Reading a minibinder interface through its substitutions

The target is a glycoside hydrolase family 3 N-terminal domain-containing protein from a Rickettsiales endosymbiont of Peranema trichophorum, possibly just one domain of it: MIMVGFQGTSTDDQDVKKLLDDIKNGYVSGVILYKYNIESEQQVMKLTQAFKAAAAEAKVPIFIGIDQ

The starting design is an 83-residue minibinder: EIVISPKHIAGAKKMVEEMKAFYEARGSESAKKVVKLLNEILEKLSQSGKPVTFEESDFVIEGDTLYGRLIYENIKHFAEVNS

Modelled complex:
Amino acid sequence: MIMVGFQGTSTDDQDVKKLLDDIKNGYVSGVILYKYNIESEQQVMKLTQAFKAAAAEAKVPIFIGIDQ
Amino acid sequence: EIVISPKHIAGAKKMVEEMKAFYEARGSESAKKVVKLLNEILEKLSQSGKPVTFEESDFVIEGDTLYGRLIYENIKHFAEVNS
């Protein structure tokens, strides 16, 4: 399993857009959320739904973990 | 509600073991709570021959609700991809 980190907190952020593309292409199967990626539970759920949608396009399940 | 069909139990166990390995490597108090939850999930998945169900309330971790919620969502996502 390839676990990657990223900068940002929303789909408006460039690093998140890059990560979404990598997920859609099947290059990533795990994502790590660090303290700087977390503003609120609601914000995290919105962000992770975008990651899941991208993973569904790749037909590869994605694991999302927290490292604080 | 999550339902894991019998044919996907082995895959679900593998995913849960991978999540467990991730959190065991962290060693924080929050990660230790997650490992405890993941062990309980593995026990339930180890019961034979029947669909395994989970409720959202099974994933409430006191003081670390986001951690528990993400475990629920990871398993729900697995079930949806493999439905």

The site centres on a largely hydrophobic target strand running from Phe63 to Asp67, together with a helix bearing Glu41, Val44, Met45 and Lys52. The binder meets it with its first and third helices. Every structure and outcome here is a model's prediction, with no laboratory measurement behind it. Each step changes binder residues in the reference, the best design so far, which is initially the starting design.

Q: What does Glu73Arg, in the third helix, do?

A: The design ranks lower. Glu73 forms a salt bridge and a backbone hydrogen bond with target Lys52, whereas arginine turns to target Met45 and Gln49. Its new hydrogen bonds apparently do not make up for reversing the charge near that lysine.

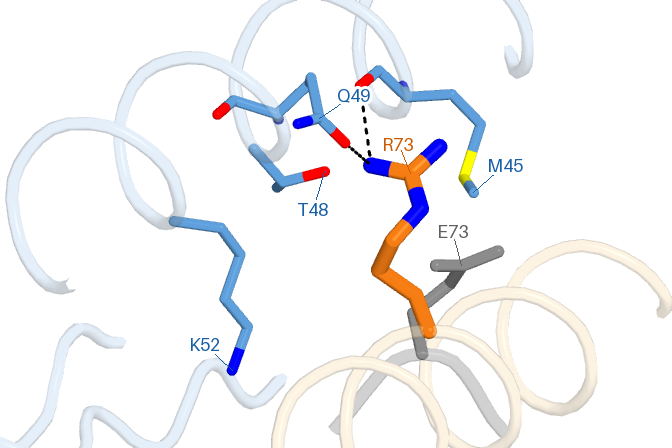
Glu73Arg near target Met45, Gln49 and Lys52, with the old side chain gray, the new one orange and target residues blue. Each close-up shows one of several predicted models, with close polar atoms joined by dashes; the text counts only contacts that most of the models share.

Q: How does Phe22Asn, in the first helix, fare?

A: Predicted affinity falls sharply. The phenylalanine ring lies against target Met3, Ile32, Phe63, Gly65 and Ile66, while asparagine keeps only Phe63. A small polar side chain probably leaves this hydrophobic patch poorly covered.

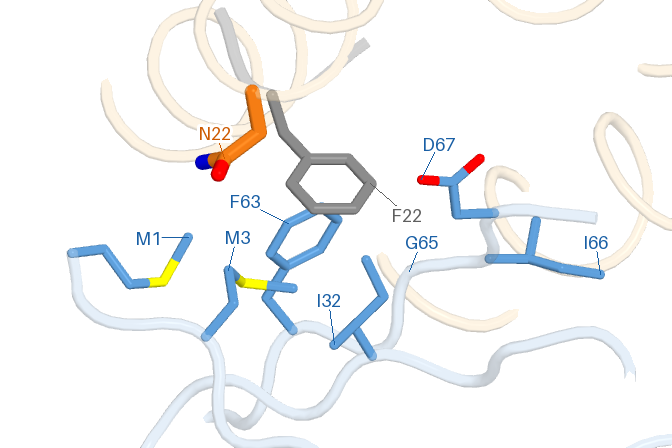
Phe22Asn beside target Met3, Ile32, Phe63 and Ile66.

Q: What follows from Thr65Tyr, Arg69Val and Asn74Trp in the third helix?

A: The combination ranks far lower. Tyrosine packs against target Glu41, but valine cannot keep arginine's salt bridge to it. Tryptophan touches target Ile62 and Phe63 while giving up asparagine's hydrogen bond to the Ile64 backbone. Its bulk may disturb the fit, though the substitutions cannot be judged separately.

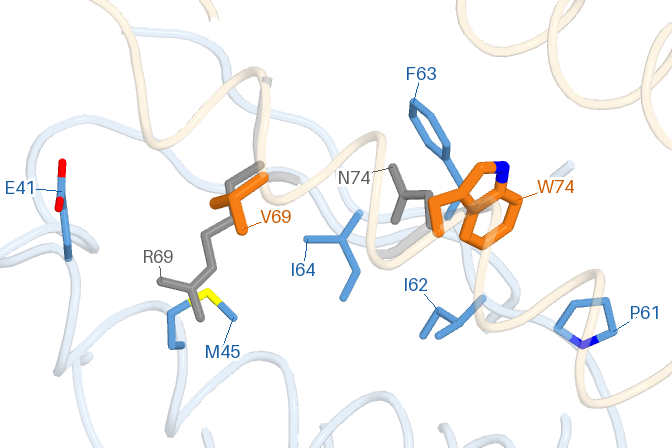
Asn74Trp and Arg69Val with target Glu41, Met45, Phe63 and Ile64.

Q: And Thr65Pro alone?

A: It is predicted to be neutral, and the reference stays. Threonine only grazes target Glu41, and proline has no lasting contact. The salt bridge from binder Arg69 to Glu41 also disappears, suggesting that it is dispensable.

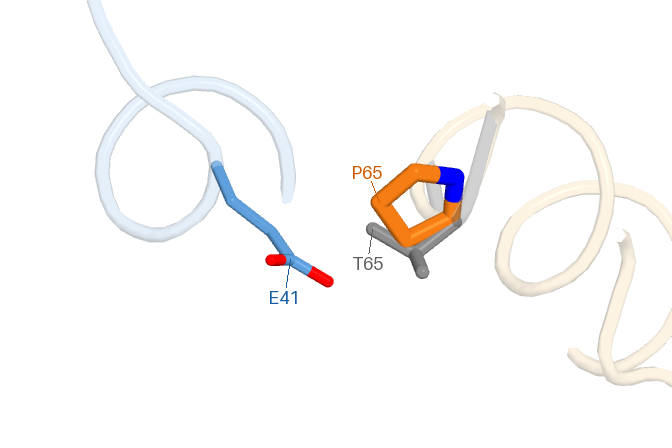
Thr65Pro near target Glu41.

Q: What about Asn74Leu?

A: The rank barely moves, so it is not kept. Leucine replaces the hydrogen bond to the target Ile64 backbone with packing on that residue, and still touches Phe63. Hydrophobic contact may offset the lost bond.

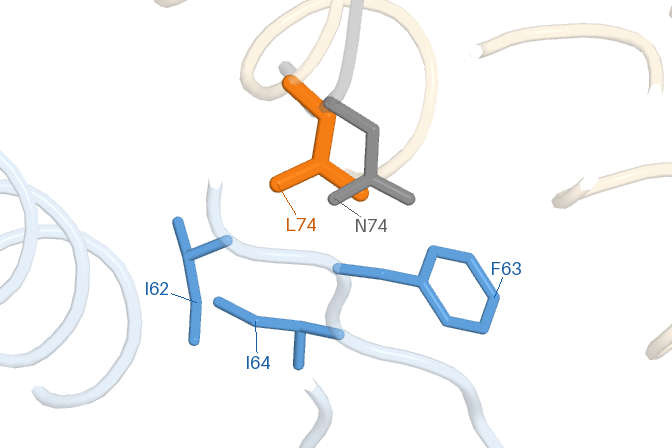
Asn74Leu beside target Ile62, Phe63 and Ile64.

Q: How do Arg26Ala, Arg69Glu and Glu73Leu fare together?

A: They are predicted to be strongly deleterious. The salt bridges to target Asp67, Glu41 and Lys52 all go. Leucine finds target Met45, but the new glutamate sits close to Glu41, where like charges should repel. The combined loss of charge pairing is a plausible cause.

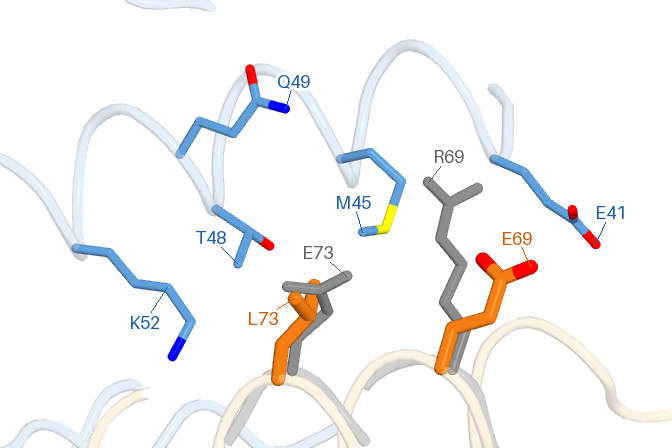
Glu73Leu and Arg69Glu with target Glu41, Met45 and Lys52.

Q: What does Leu66Pro do in the third helix?

A: Predicted affinity falls steeply. Leucine packs against target Ile38, Glu41, Val44 and Ile66. Proline gains Met45 but loses both isoleucines, and binder Leu70 slips off target Val44 and Met45. Shorter reach and a constrained backbone may both matter.

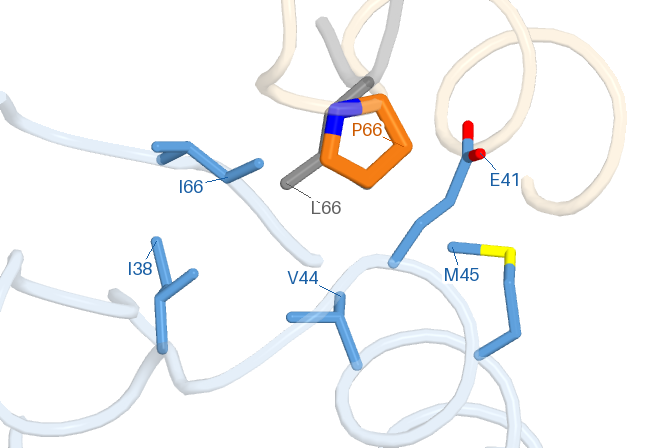
Leu66Pro among target Ile38, Glu41, Val44, Met45 and Ile66.

Q: What comes of Glu18Gln, Phe22Leu and Tyr67Val?

A: The design ranks much lower. Glutamine loosens the contact with target Met1, and valine keeps target Ile66 but loses tyrosine's hydrogen bond to Gln68. Leucine merely brushes target Gly65, hinting that hydrophobicity cannot replace the ring's shape, although this step does not isolate it.

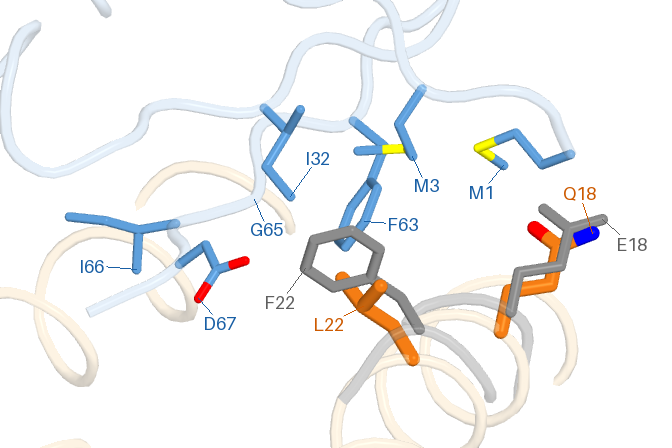
Phe22Leu and Glu18Gln with target Met1, Met3, Phe63 and Gly65.

Q: What happens with Arg26His, Thr65Asn and Tyr67Asn?

A: Together they are predicted to be very harmful. Histidine holds target Asp67 by a hydrogen bond in place of a salt bridge, and position 65 still hardly touches target Glu41. Asn67 loses target Gln68 and most of the packing on Ile66. Weaker charge pairing, thinner packing or both could be responsible.

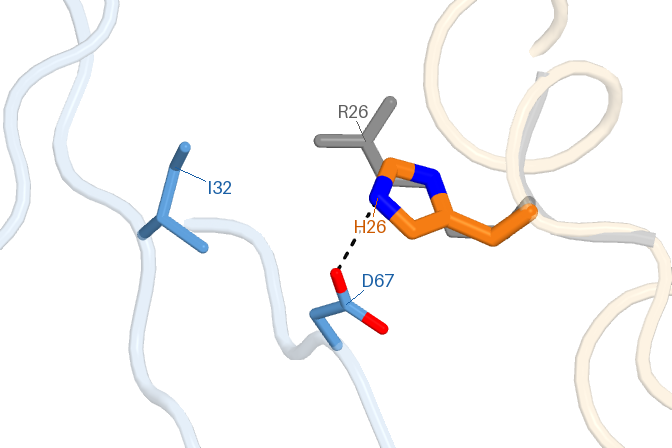
Arg26His near target Ile32 and Asp67.

Q: How about Ala10Pro, in the first helix?

A: It is predicted to be harmless but brings no gain, so it is left out. Neither residue has a persistent target contact, which may explain why a proline is tolerated here.

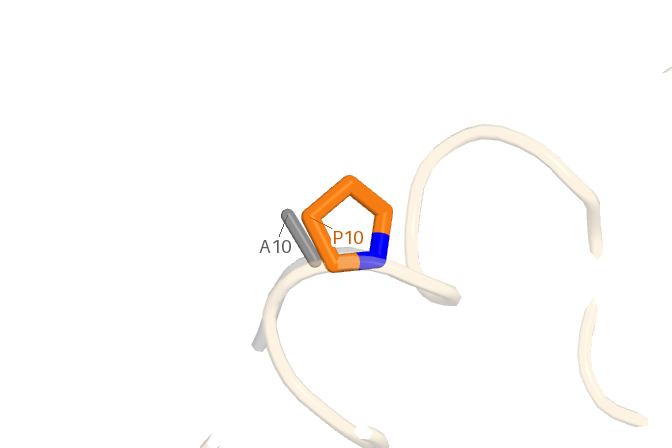
Ala10Pro, with no target residue close enough to draw.

Q: What is the effect of Met19Ile, Arg26Phe and Tyr67Arg?

A: Predicted affinity falls a long way. The new side chains still pack on target Phe63, Asp67 and Ile66, respectively, but the salt bridge to Asp67 and the hydrogen bond to Gln68 vanish. Touching the same partners seems insufficient when the chemistry changes.

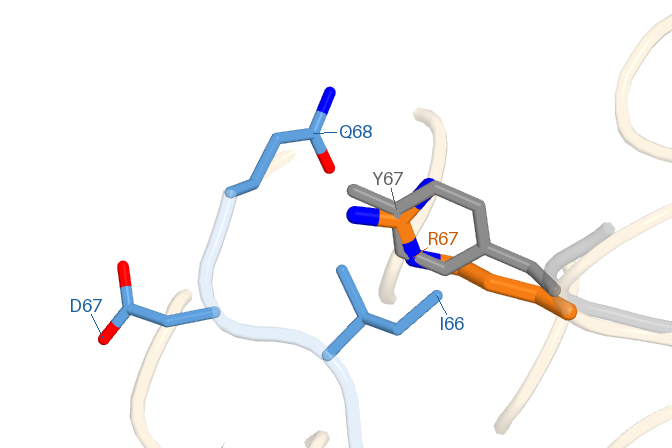
Tyr67Arg beside target Ile66, Asp67 and Gln68.

Q: Where do Thr65His, Leu66Val and Tyr67Phe leave the design?

A: It ranks far below the reference. Histidine, like threonine, scarcely meets target Glu41. The shorter valine loses target Ile38 and Ile66, echoing proline at this position. Phenylalanine packs on target Ile66 and Gln68 but lacks the hydroxyl for a hydrogen bond. No single substitution can be blamed.

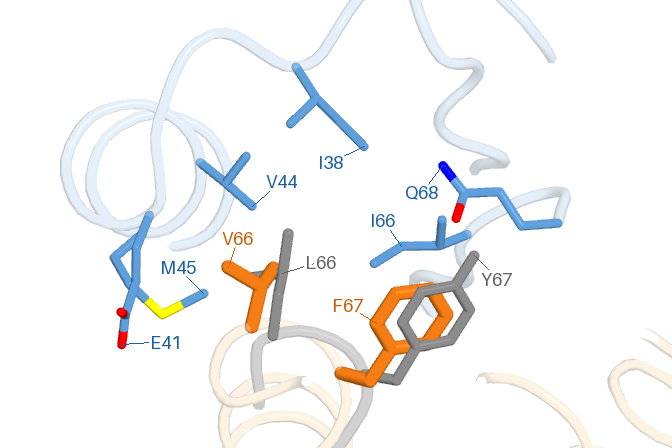
Leu66Val and Tyr67Phe with target Ile38, Val44, Ile66 and Gln68.

Q: What does His8Ile, in a binder loop, do?

A: It ranks higher and becomes the reference. Neither side chain makes steady contact with the target. Elsewhere, binder Arg69, Phe78 and Val81 gain packing on target Glu41, Pro61 and Lys59, respectively. The effect is presumably indirect, and the contacts do not show how it arises.

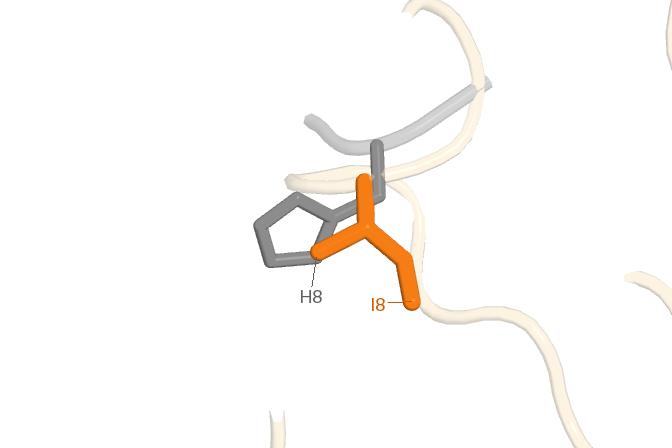
His8Ile, with no target residue near enough to be shown.

Q: With Ile8 in place, how do Ser30Pro, Thr65Pro and Asn74Leu fare?

A: The set is predicted to be highly deleterious. Pro65 skims target Glu41, and Leu74 again trades its backbone hydrogen bond for packing on target Ile64. Each is neutral alone in the starting design, so suspicion falls on Pro30, which, like serine, has no steady target contact but could distort the second helix. The combination itself may also be at fault.

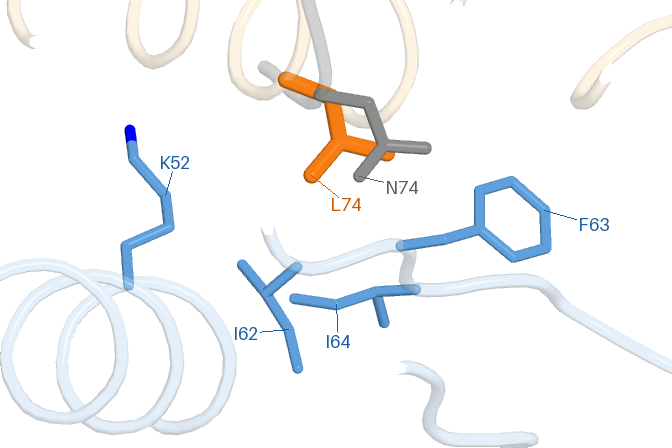
Asn74Leu with target Lys52, Phe63 and Ile64.

Q: What about Tyr23Asn, Tyr67Val and Val81Ile?

A: The result ranks far lower. Tyr23 packs on target Phe63 and hydrogen-bonds to the Ile66 backbone, and asparagine does neither. Val67 retains target Ile66, while Ile81 keeps target Pro61 and swaps Lys59 for Ala56. Losing the Tyr23 contacts is a likely contributor, though untested alone.

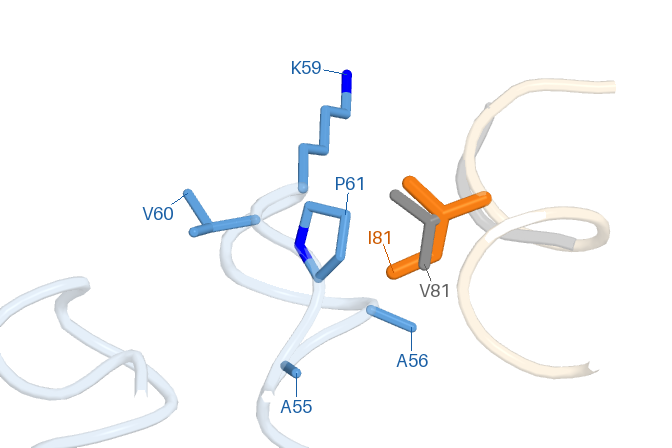
Val81Ile near target Ala56, Lys59 and Pro61.

Q: How do Met19Tyr, Phe22Thr and Glu73Gln turn out?

A: They are predicted to be severely harmful. The old residues engage target Phe63, the patch around it and Lys52, but the variant cannot be placed reliably, so its contacts are unknown. The result fits the earlier losses on replacing Phe22.

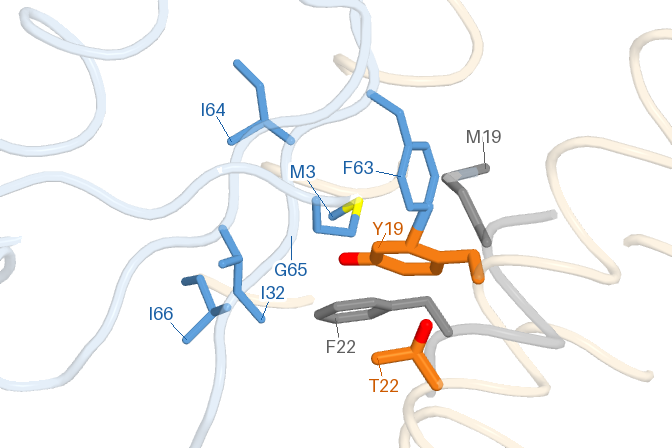
Phe22Thr and Met19Tyr with target Met3, Ile32, Phe63 and Ile66.

Q: What do Met15Arg, Thr65Pro and Ser83Gln do?

A: Predicted affinity rises, and all are carried forward. In the first helix, Arg15 packs on target Met1, where methionine has no steady contact. Pro65 now rests against target Glu41, while position 83, at the chain's end, stays out of contact. The gain comes despite losing the salt bridge from binder Arg69 to Glu41. Added packing may help, but the credit cannot be divided.

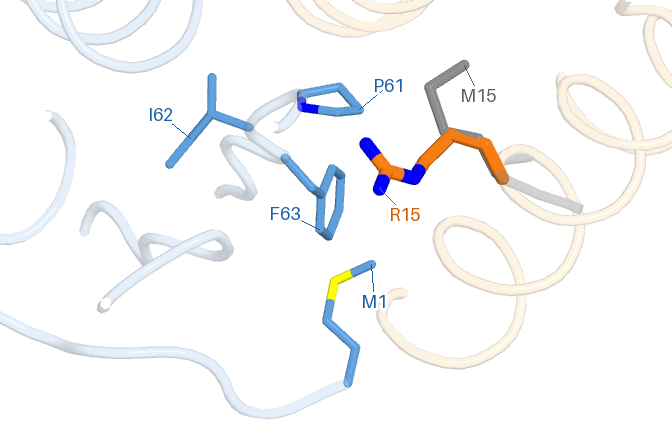
Met15Arg near target Met1, Pro61 and Phe63.

The best design overall carries His8Ile, Met15Arg, Thr65Pro and Ser83Gln. It ranks far higher than the start and has a confidently predicted interface: EIVISPKIIAGAKKRVEEMKAFYEARGSESAKKVVKLLNEILEKLSQSGKPVTFEESDFVIEGDPLYGRLIYENIKHFAEVNQ

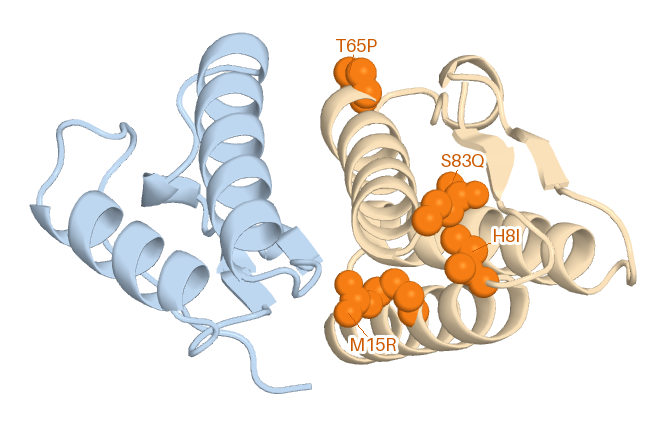
The final complex, with the target pale blue, the binder pale orange and side chains that differ from the start as orange spheres.

The predictions favor a binder that covers this target's hydrophobic surface with Phe22 over the patch around target Phe63 and Leu66 reaching target Ile38, Val44 and Ile66. Both suffer heavily when replaced alone. Binder Tyr23 and Tyr67 add rings that can also hydrogen-bond, and Arg26 pairs with target Asp67, though the evidence for these comes from combined substitutions. Binder Leu70 and His77 also line the strand, but are never varied.

An acidic residue at binder position 73, facing target Lys52, is favored over arginine, while the salt bridge to target Glu41 appears optional. Position 74 accepts asparagine or, in the starting design, leucine. Ile8 is favored, as are Arg15, Pro65 and Gln83 as a group. The predictions argue against smaller side chains at 22 and 66, stripping several salt bridges at once, and assuming that a proline tolerated at one position will suit its neighbour.